Student: A glutamate on a strand of the target meets the binder's backbone, with a binder aspartate close by. The target is an archaeal peptidyl-tRNA hydrolase, and the design is a 65-residue minibinder.

Target sequence: MQQETEKSYKQCIVIRADLKLTKGKAAVQAAHASILSYELAPIEDRERWKQQGQKKVVLKVYSLEELKKLRDAAEKLGLPCAIVEDAGLTEVPPGTVTALGIGPASAEEIDKVTGHLKLL

Starting binder: GANLSPRDRRVLATLAEILRPYGYLMDEDTQERAAVGFLKRNGFSRRAAIREARRVLRELRRAAQ

In silico complex, binder last:
């Protein structure tokens, strides 16, 4: 059925659940990560992702160390990605790493990095 | 050689436009990693990507002062 060259595209956003951000603050960090990672992605991948409905998955980790390991793994695979810091929002010190965006890219490639993570 | 093609110059200009509004969300190491990755995905060799990413970031910091 889906042998017609159609790769599924998605974007993953990873949030530091240990920071216990409010829902609104976490949503803002996810939005930052989504746009930044999108801007860094190849145009062809961005367009395919948009055509397919811009699937986003929000996942969690519980430490800066875990988040940096995911960033390193994504970089190793050549995936667009970026860590996002808090810009002085209230619950954490300015400069606190809060989120990581990965993709848009093929779901197969992204799953190599994030397939073991739980949803936020 | 060290001369950049018109395409390469457009890629570098695009990188600068992407990063300019986001500097407040990323430390310098994060900005460099993102810039290097972007340039490599756009055809720069590893060495050229590092060199040009650092140059773009220096110019962005200087322009922000």
């Amino acid at each position: 059925m889906q042998q017609e060259t159609e790769k599924s595209y998605k974007q993953c956003i990873v949030i530091r659940a240990d920071l216990k951000l409010t829902k609104g603050k976490a949503a803002v960090q996810a939005a930052h990560a989504s746009i930044l990672s999108y801007e860094l992605a190849p145009i062809e991948d961005r367009e395919r992702w948009k055509q397919q409905g811009q699937k986003k998955v929000v996942l969690k980790v519980y430490s800066l160390e875990e988040l940096k390991k995911l960033r390193d793994a994504a970089e190793k695979l050549g995936l667009p990605c970026a860590i996002v810091e808090d810009a002085g929002l209230t619950e954490v010190p300015p400069g606190t790493v809060t989120a990581l965006g990965i993709g848009p890219a093929s779901a197969e490639e992204i799953d190599k990095v994030t397939g073991h993570l739980k949803l936020l | 050689g060290a001369n950049l093609s018109p395409r390469d110059r457009r890629v570098l200009a695009t990188l600068a436009e992407i990063l300019r509004p986001y500097g407040y969300l990323m430390d310098e190491d994060t900005q460099e990693r993102a810039a290097v990755g972007f340039l490599k995905r756009n055809g720069f060799s590893r060495r050229a990507a590092i060199r040009e990413a650092r140059r773009v970031l220096r110019e962005l910091r200087r322009a922000a002062q």

What surrounds that glutamate?

Tutor: That is target E85, which shares its strand with I83 and V84. One target helix presents H32, I35, L36, E39 and L40, and another carries the charged R71, D72 and E75. The binder covers this surface with its first two helices and their connecting loop. Every structure and binding effect here comes from computation, with nothing measured at the bench.

Student: With the starting design as the parent, what does R33K in binder helix 2 do?

Tutor: Predicted affinity decreases sharply. Binder R33 forms salt bridges with target D72 and E75 and lies against R71 despite their like charge. The mutant cannot be placed reliably on the target. Lysine keeps the charge, so arginine's reach or its broad guanidinium group may be what matters.

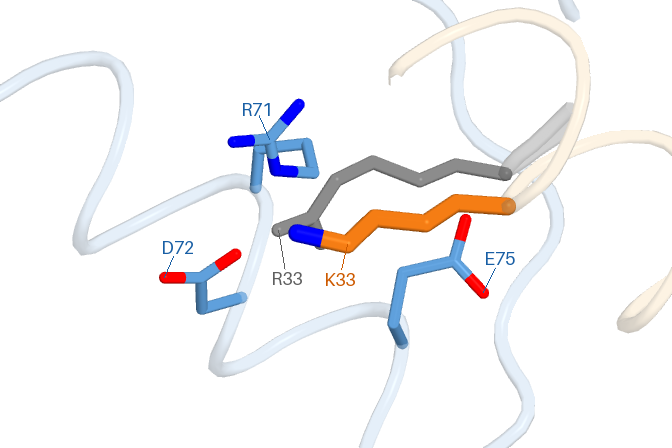
Binder R33K beside target R71, D72 and E75, with the old side chain gray, the new one orange and target residues blue. Here and below, any dashes link polar atoms that lie close in one sampled model; a bond that most other predictions lack is treated as absent in the text.

Student: What about L25P/M26L, where helix 1 meets the loop?

Tutor: Predicted binding is greatly reduced. In the parent, L25 touches target H32 and V84 and makes a backbone-to-backbone hydrogen bond with E85, while binder M26 rests on target L36. The mutant has no dependable bound model. Proline could distort the backbone here, but the pair doesn't separate the two effects.

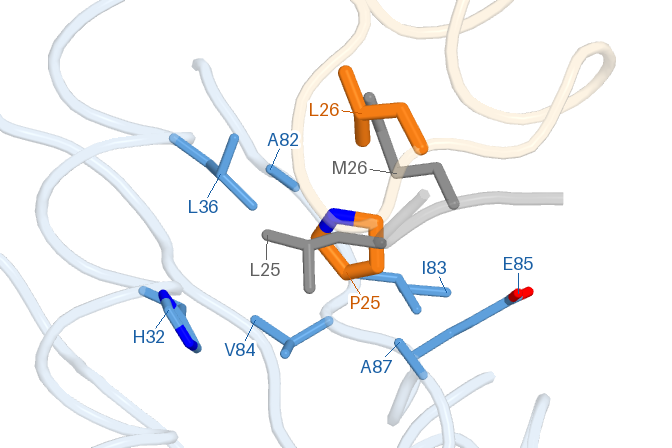
Binder L25P/M26L with target H32, L36, V84 and E85.

Student: And proline in the loop itself, D27P?

Tutor: Predicted affinity decreases. The backbone of binder D27 hydrogen-bonds to target E85. Proline touches I83 and E85 but has no amide hydrogen to donate, and losing that bond plausibly outweighs removing the neighboring negative charge. Binder L25 also loses contact with target V84.

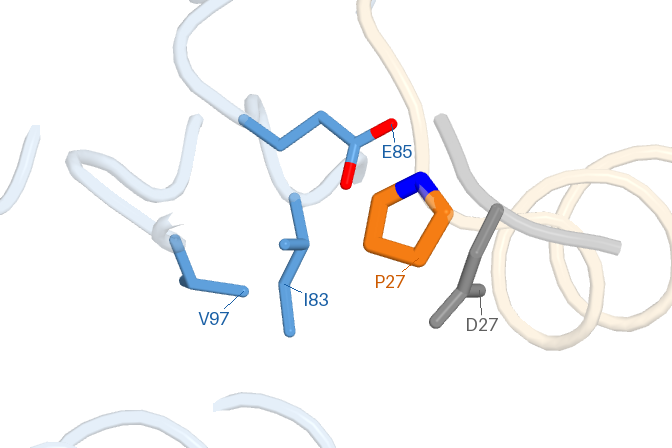
Binder D27P near target I83, E85 and V97.

Student: How does R33N fare?

Tutor: It brings a large drop in predicted affinity, and its placement on the target is uncertain. Asparagine is short and neutral, so it cannot reproduce the salt bridges to target D72 and E75. Taken with lysine, this suggests a need for arginine's shape along with its charge.

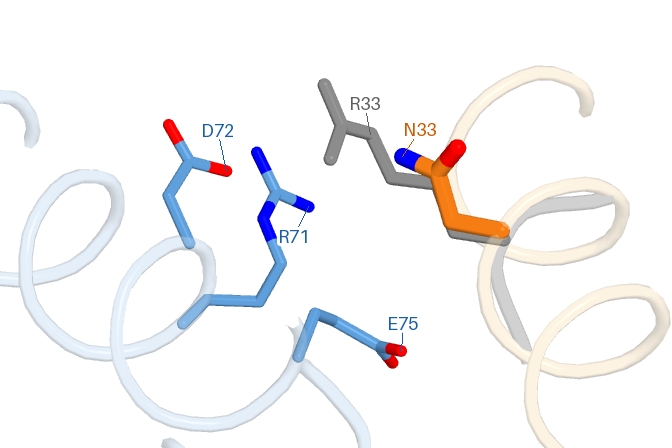
Binder R33N with target R71, D72 and E75.

Student: I18Y/R41L changes both helices. What happens?

Tutor: Predicted binding is much reduced. Binder I18 normally lies against target E39, while R41 hydrogen-bonds to the backbone of target L40 and touches P42 and P80. No trustworthy arrangement emerges for the mutant. Leucine's side chain cannot make that bond and tyrosine may crowd its neighbors, so either could be responsible.

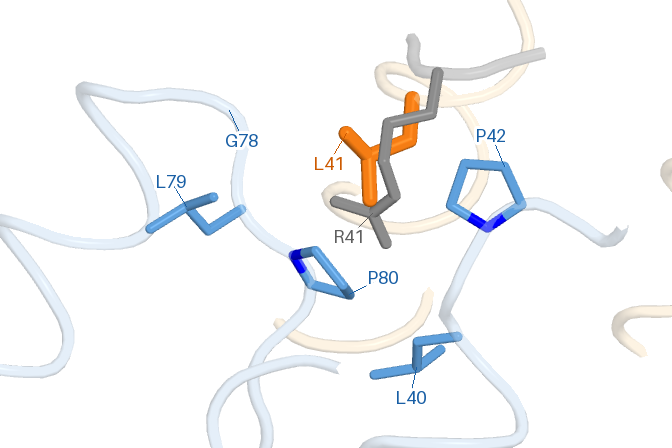
Binder R41L near target L40, P42, L79 and P80.

Student: What does serine do in the loop, D27S?

Tutor: Predicted affinity increases, and this mutant becomes the parent. Serine keeps the backbone hydrogen bond to target E85 and adds one from its hydroxyl, although binder L25 slips away from target V84. The likely benefit is a small, neutral donor replacing a carboxylate that repelled E85.

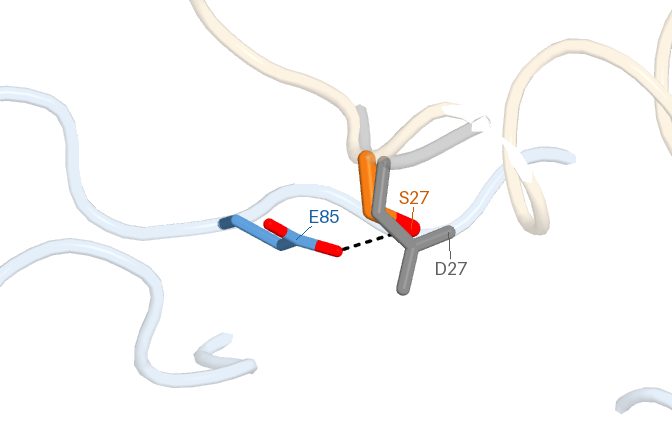
Binder D27S beside target E85.

Student: And T14Q, in helix 1?

Tutor: Predicted binding is essentially unchanged. Neither threonine nor glutamine makes a lasting contact with the target, and the parent keeps T14.

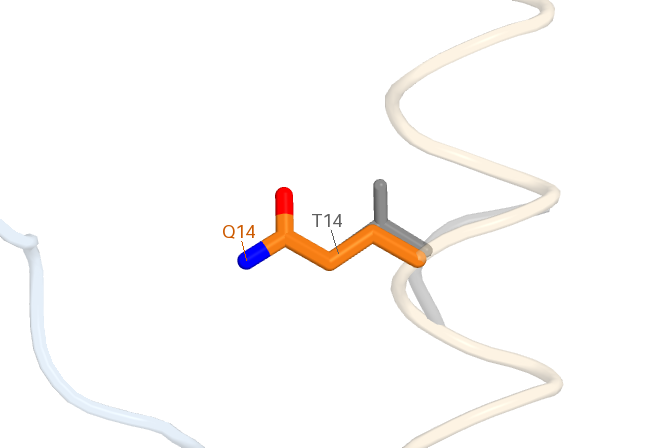
Binder T14Q, with no target residue near enough to draw.

Student: What comes of S27H/R41N?

Tutor: A steep decrease in predicted affinity. Binder H27 still hydrogen-bonds to target E85. In this parent R41 bonds to the backbones of target L40 and L79 and touches P80, whereas asparagine bonds only to the backbone of G78. That loss could matter, but this mutant can't distinguish it from the effect of histidine.

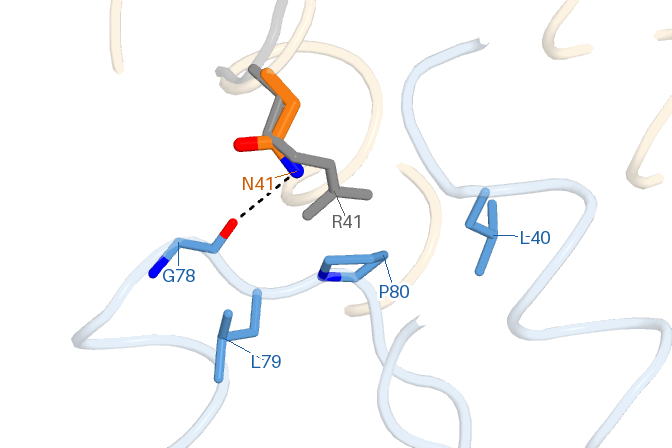
Binder R41N with target L40, G78, L79 and P80.

Student: How about swapping isomers in helix 1, I18L?

Tutor: Predicted binding is reduced. Leucine retains the contact with target E39 and adds L40, and binder L25 now reaches target L36. These extra contacts don't explain the decline, though isoleucine's branching may simply fit better.

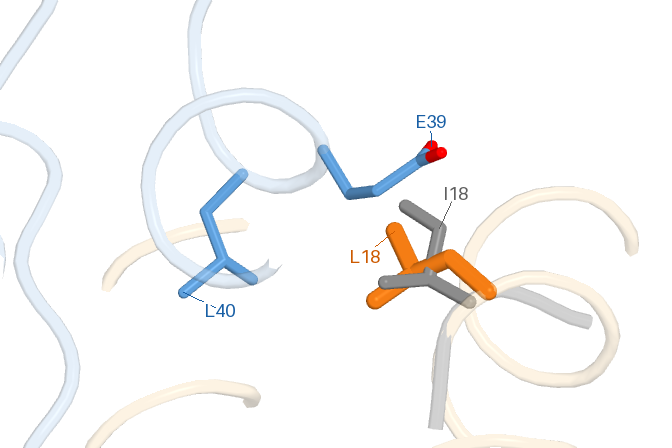
Binder I18L beside target E39 and L40.

Student: What does S27H do alone?

Tutor: Predicted affinity falls a long way, so histidine is damaging even without R41N. The backbone bond to target E85 survives, but the ring lies against the glutamate in place of serine's hydroxyl bond. Since the double mutant retains a side-chain bond and also fares badly, bulk seems the likelier problem.

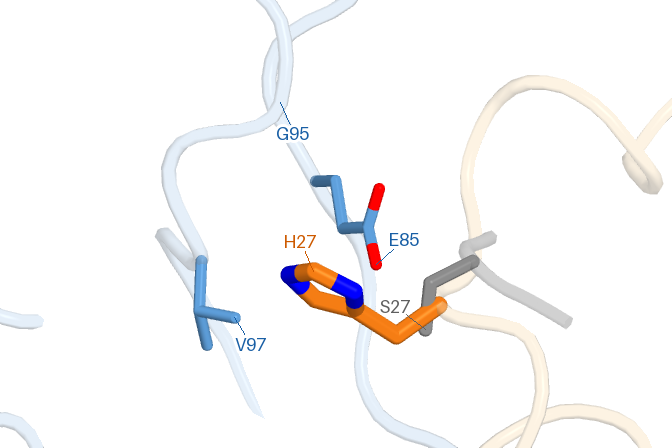
Binder S27H near target E85, G95 and V97.

Student: And the loop mutation M26L by itself?

Tutor: Predicted affinity decreases. Methionine rests on target L36, while leucine only grazes L36, I83, V84 and E85. Binder T30 gains a hydrogen bond to E85, but binder L25 loses its backbone bond there and Y22 loses target I35. A flexible, unbranched chain may suit this space better.

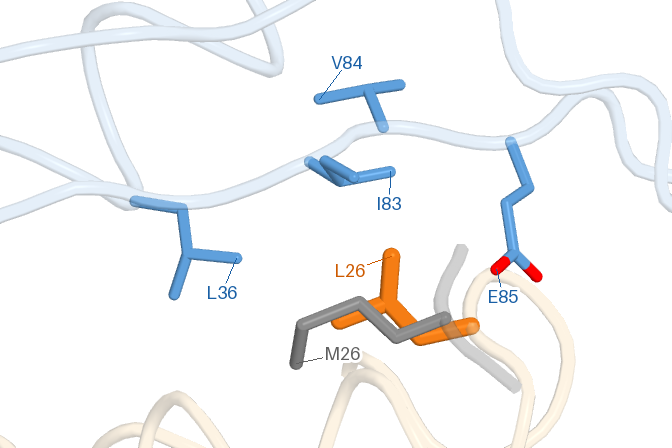
Binder M26L among target L36, I83, V84 and E85.

Student: What about L12A/Y22H, both in helix 1?

Tutor: Predicted binding is improved, and both mutations join D27S in the parent. Binder position 12 has no persistent target contact before or after. Binder Y22 touches target I35 and L36, and the smaller histidine keeps only L36. The contacts offer no clear reason for the gain, and neither mutation can take the credit alone.

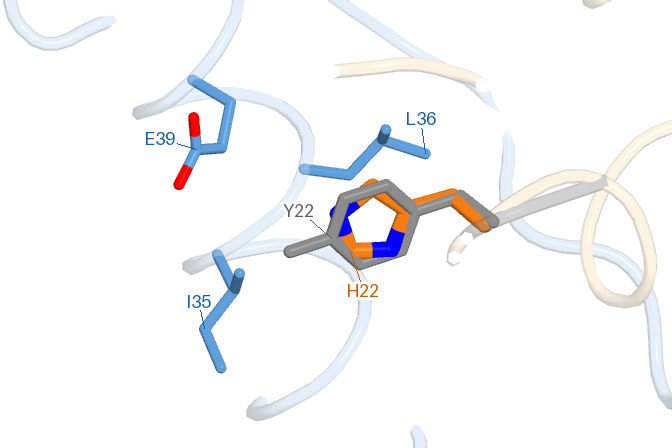
Binder Y22H with target I35, L36 and E39.

Student: How does M26L behave in this parent?

Tutor: Here predicted binding is strongly reduced. Leucine touches target L36 as methionine does, and binder H22 gains a hydrogen bond to target E39, so the contacts leave the drop unexplained. Still, methionine is preferred in both backgrounds.

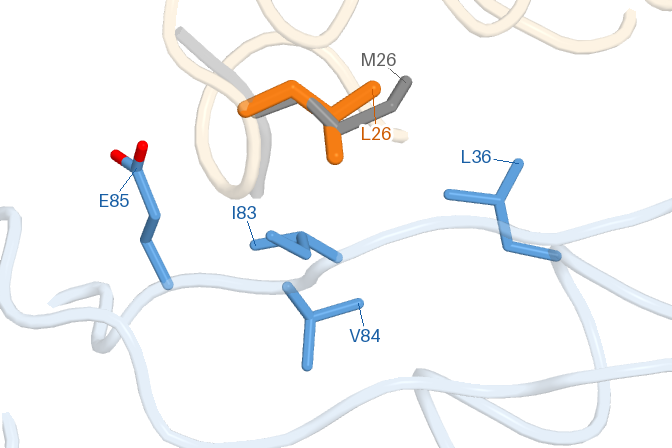
Binder M26L near target L36, I83, V84 and E85.

Student: What is the effect of L25A/R33P?

Tutor: Predicted affinity decreases greatly. Alanine touches target E85 but loses leucine's contact with H32 and the backbone bond. Proline touches target R71 without the salt bridges to D72 and E75. Binder A34 and R41 also lose their packing against target L40 and P42, respectively, perhaps because proline distorts helix 2. Both mutations may contribute.

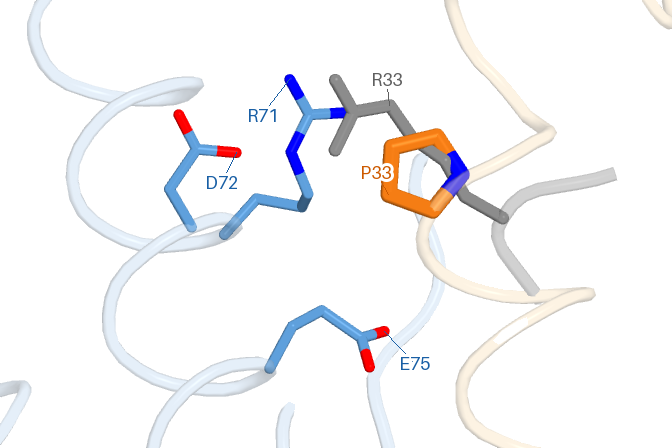
Binder R33P beside target R71, D72 and E75.

Student: And P21D, in helix 1?

Tutor: This increases predicted affinity and is carried into the parent. Neither residue holds a contact with the target, and binder S27 even loses its side-chain bond to target E85, so the contacts don't account for it. Replacing a helical proline might let the binder settle into a more suitable shape.

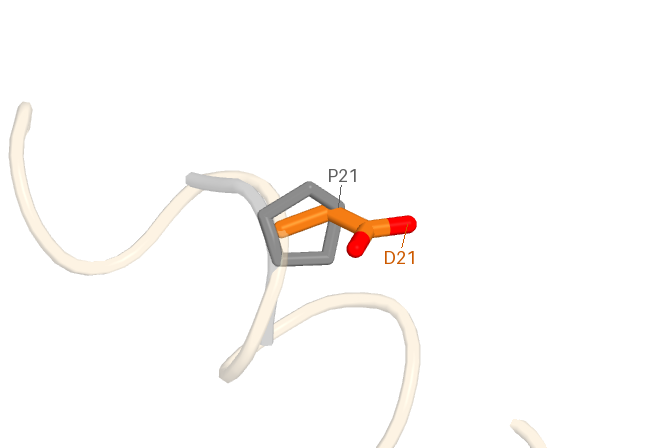
Binder P21D, with no target residue close enough to show.

Student: What happens with L25R/M26Y?

Tutor: Predicted binding is far weaker. The parent's L25 and M26 fit against target H32, V84 and L36, but the mutant yields no convincing complex. A long charged chain and an aromatic ring may be hard to accommodate on this largely nonpolar patch, though their separate effects are unknown.

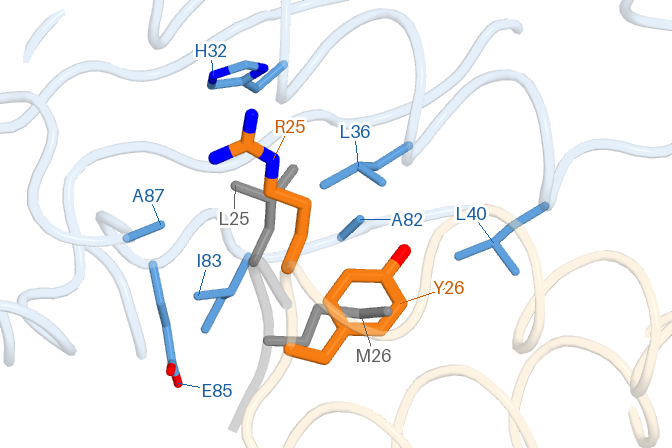
Binder L25R/M26Y with target H32, L36, I83 and E85.

Student: And L25V?

Tutor: Predicted affinity stays about level, so the parent retains leucine. Valine preserves the contacts with target H32 and V84 and the backbone bond to E85, suggesting that a smaller branched hydrophobe is enough. Nearby, target E39 gains a hydrogen bond from binder H22 but also comes close to the negative charge of binder D21.

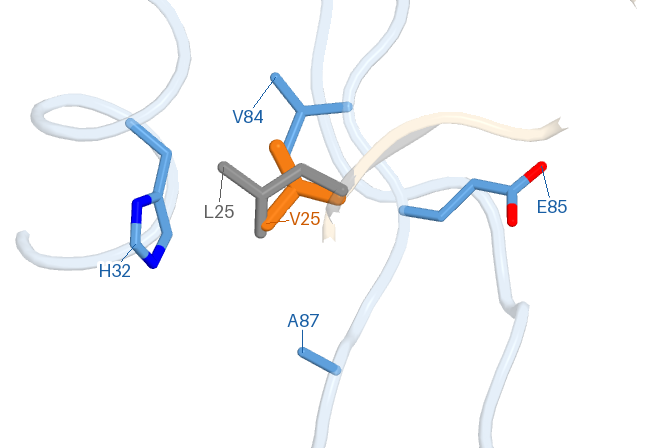
Binder L25V near target H32, V84, E85 and A87.

Student: Which design comes out best overall?

Tutor: The one carrying L12A/P21D/Y22H/D27S. Its predicted binding is much improved over the start, and its interface is modelled with confidence.

Final binder: GANLSPRDRRVAATLAEILRDHGYLMSEDTQERAAVGFLKRNGFSRRAAIREARRVLRELRRAAQ

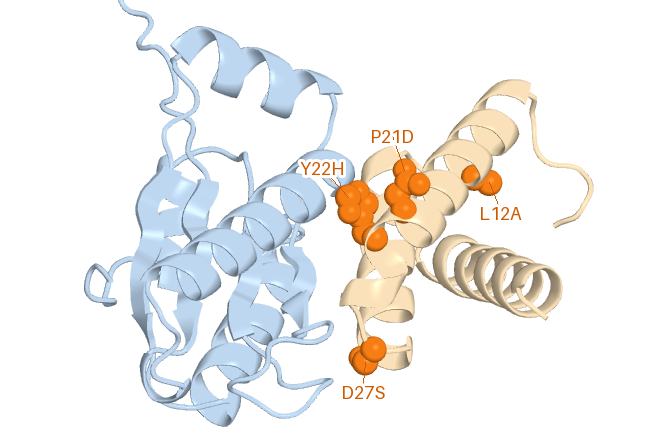
The final complex, with the target pale blue, the binder pale orange and the side chains of L12A/P21D/Y22H/D27S as orange spheres.

Student: So what does this target want from a binder?

Tutor: The predictions favor backbone hydrogen bonds to target E85 from binder positions 25 and 27. Position 25 suits leucine or valine, set against target H32 and V84. Position 27 does best with small, neutral serine, ahead of aspartate, proline or histidine. Between them, methionine is preferred to leucine against target L36.

In helix 2, they favor arginine at 33, reaching target D72 and E75, with neither lysine nor asparagine an adequate substitute. Binder T30 covers target I83, and binder A34 and F38 cover target L40, though these are untested. Binder R41 bonds to the backbones of target L40 and L79, but no mutant isolates its contribution.

In helix 1, the predictions prefer isoleucine to leucine at 18, aspartate to proline at 21, and A12 with H22 as a pair. They argue against proline or added bulk around the binder's loop, and against assuming that a similar side chain, or one with more contacts, will serve as well.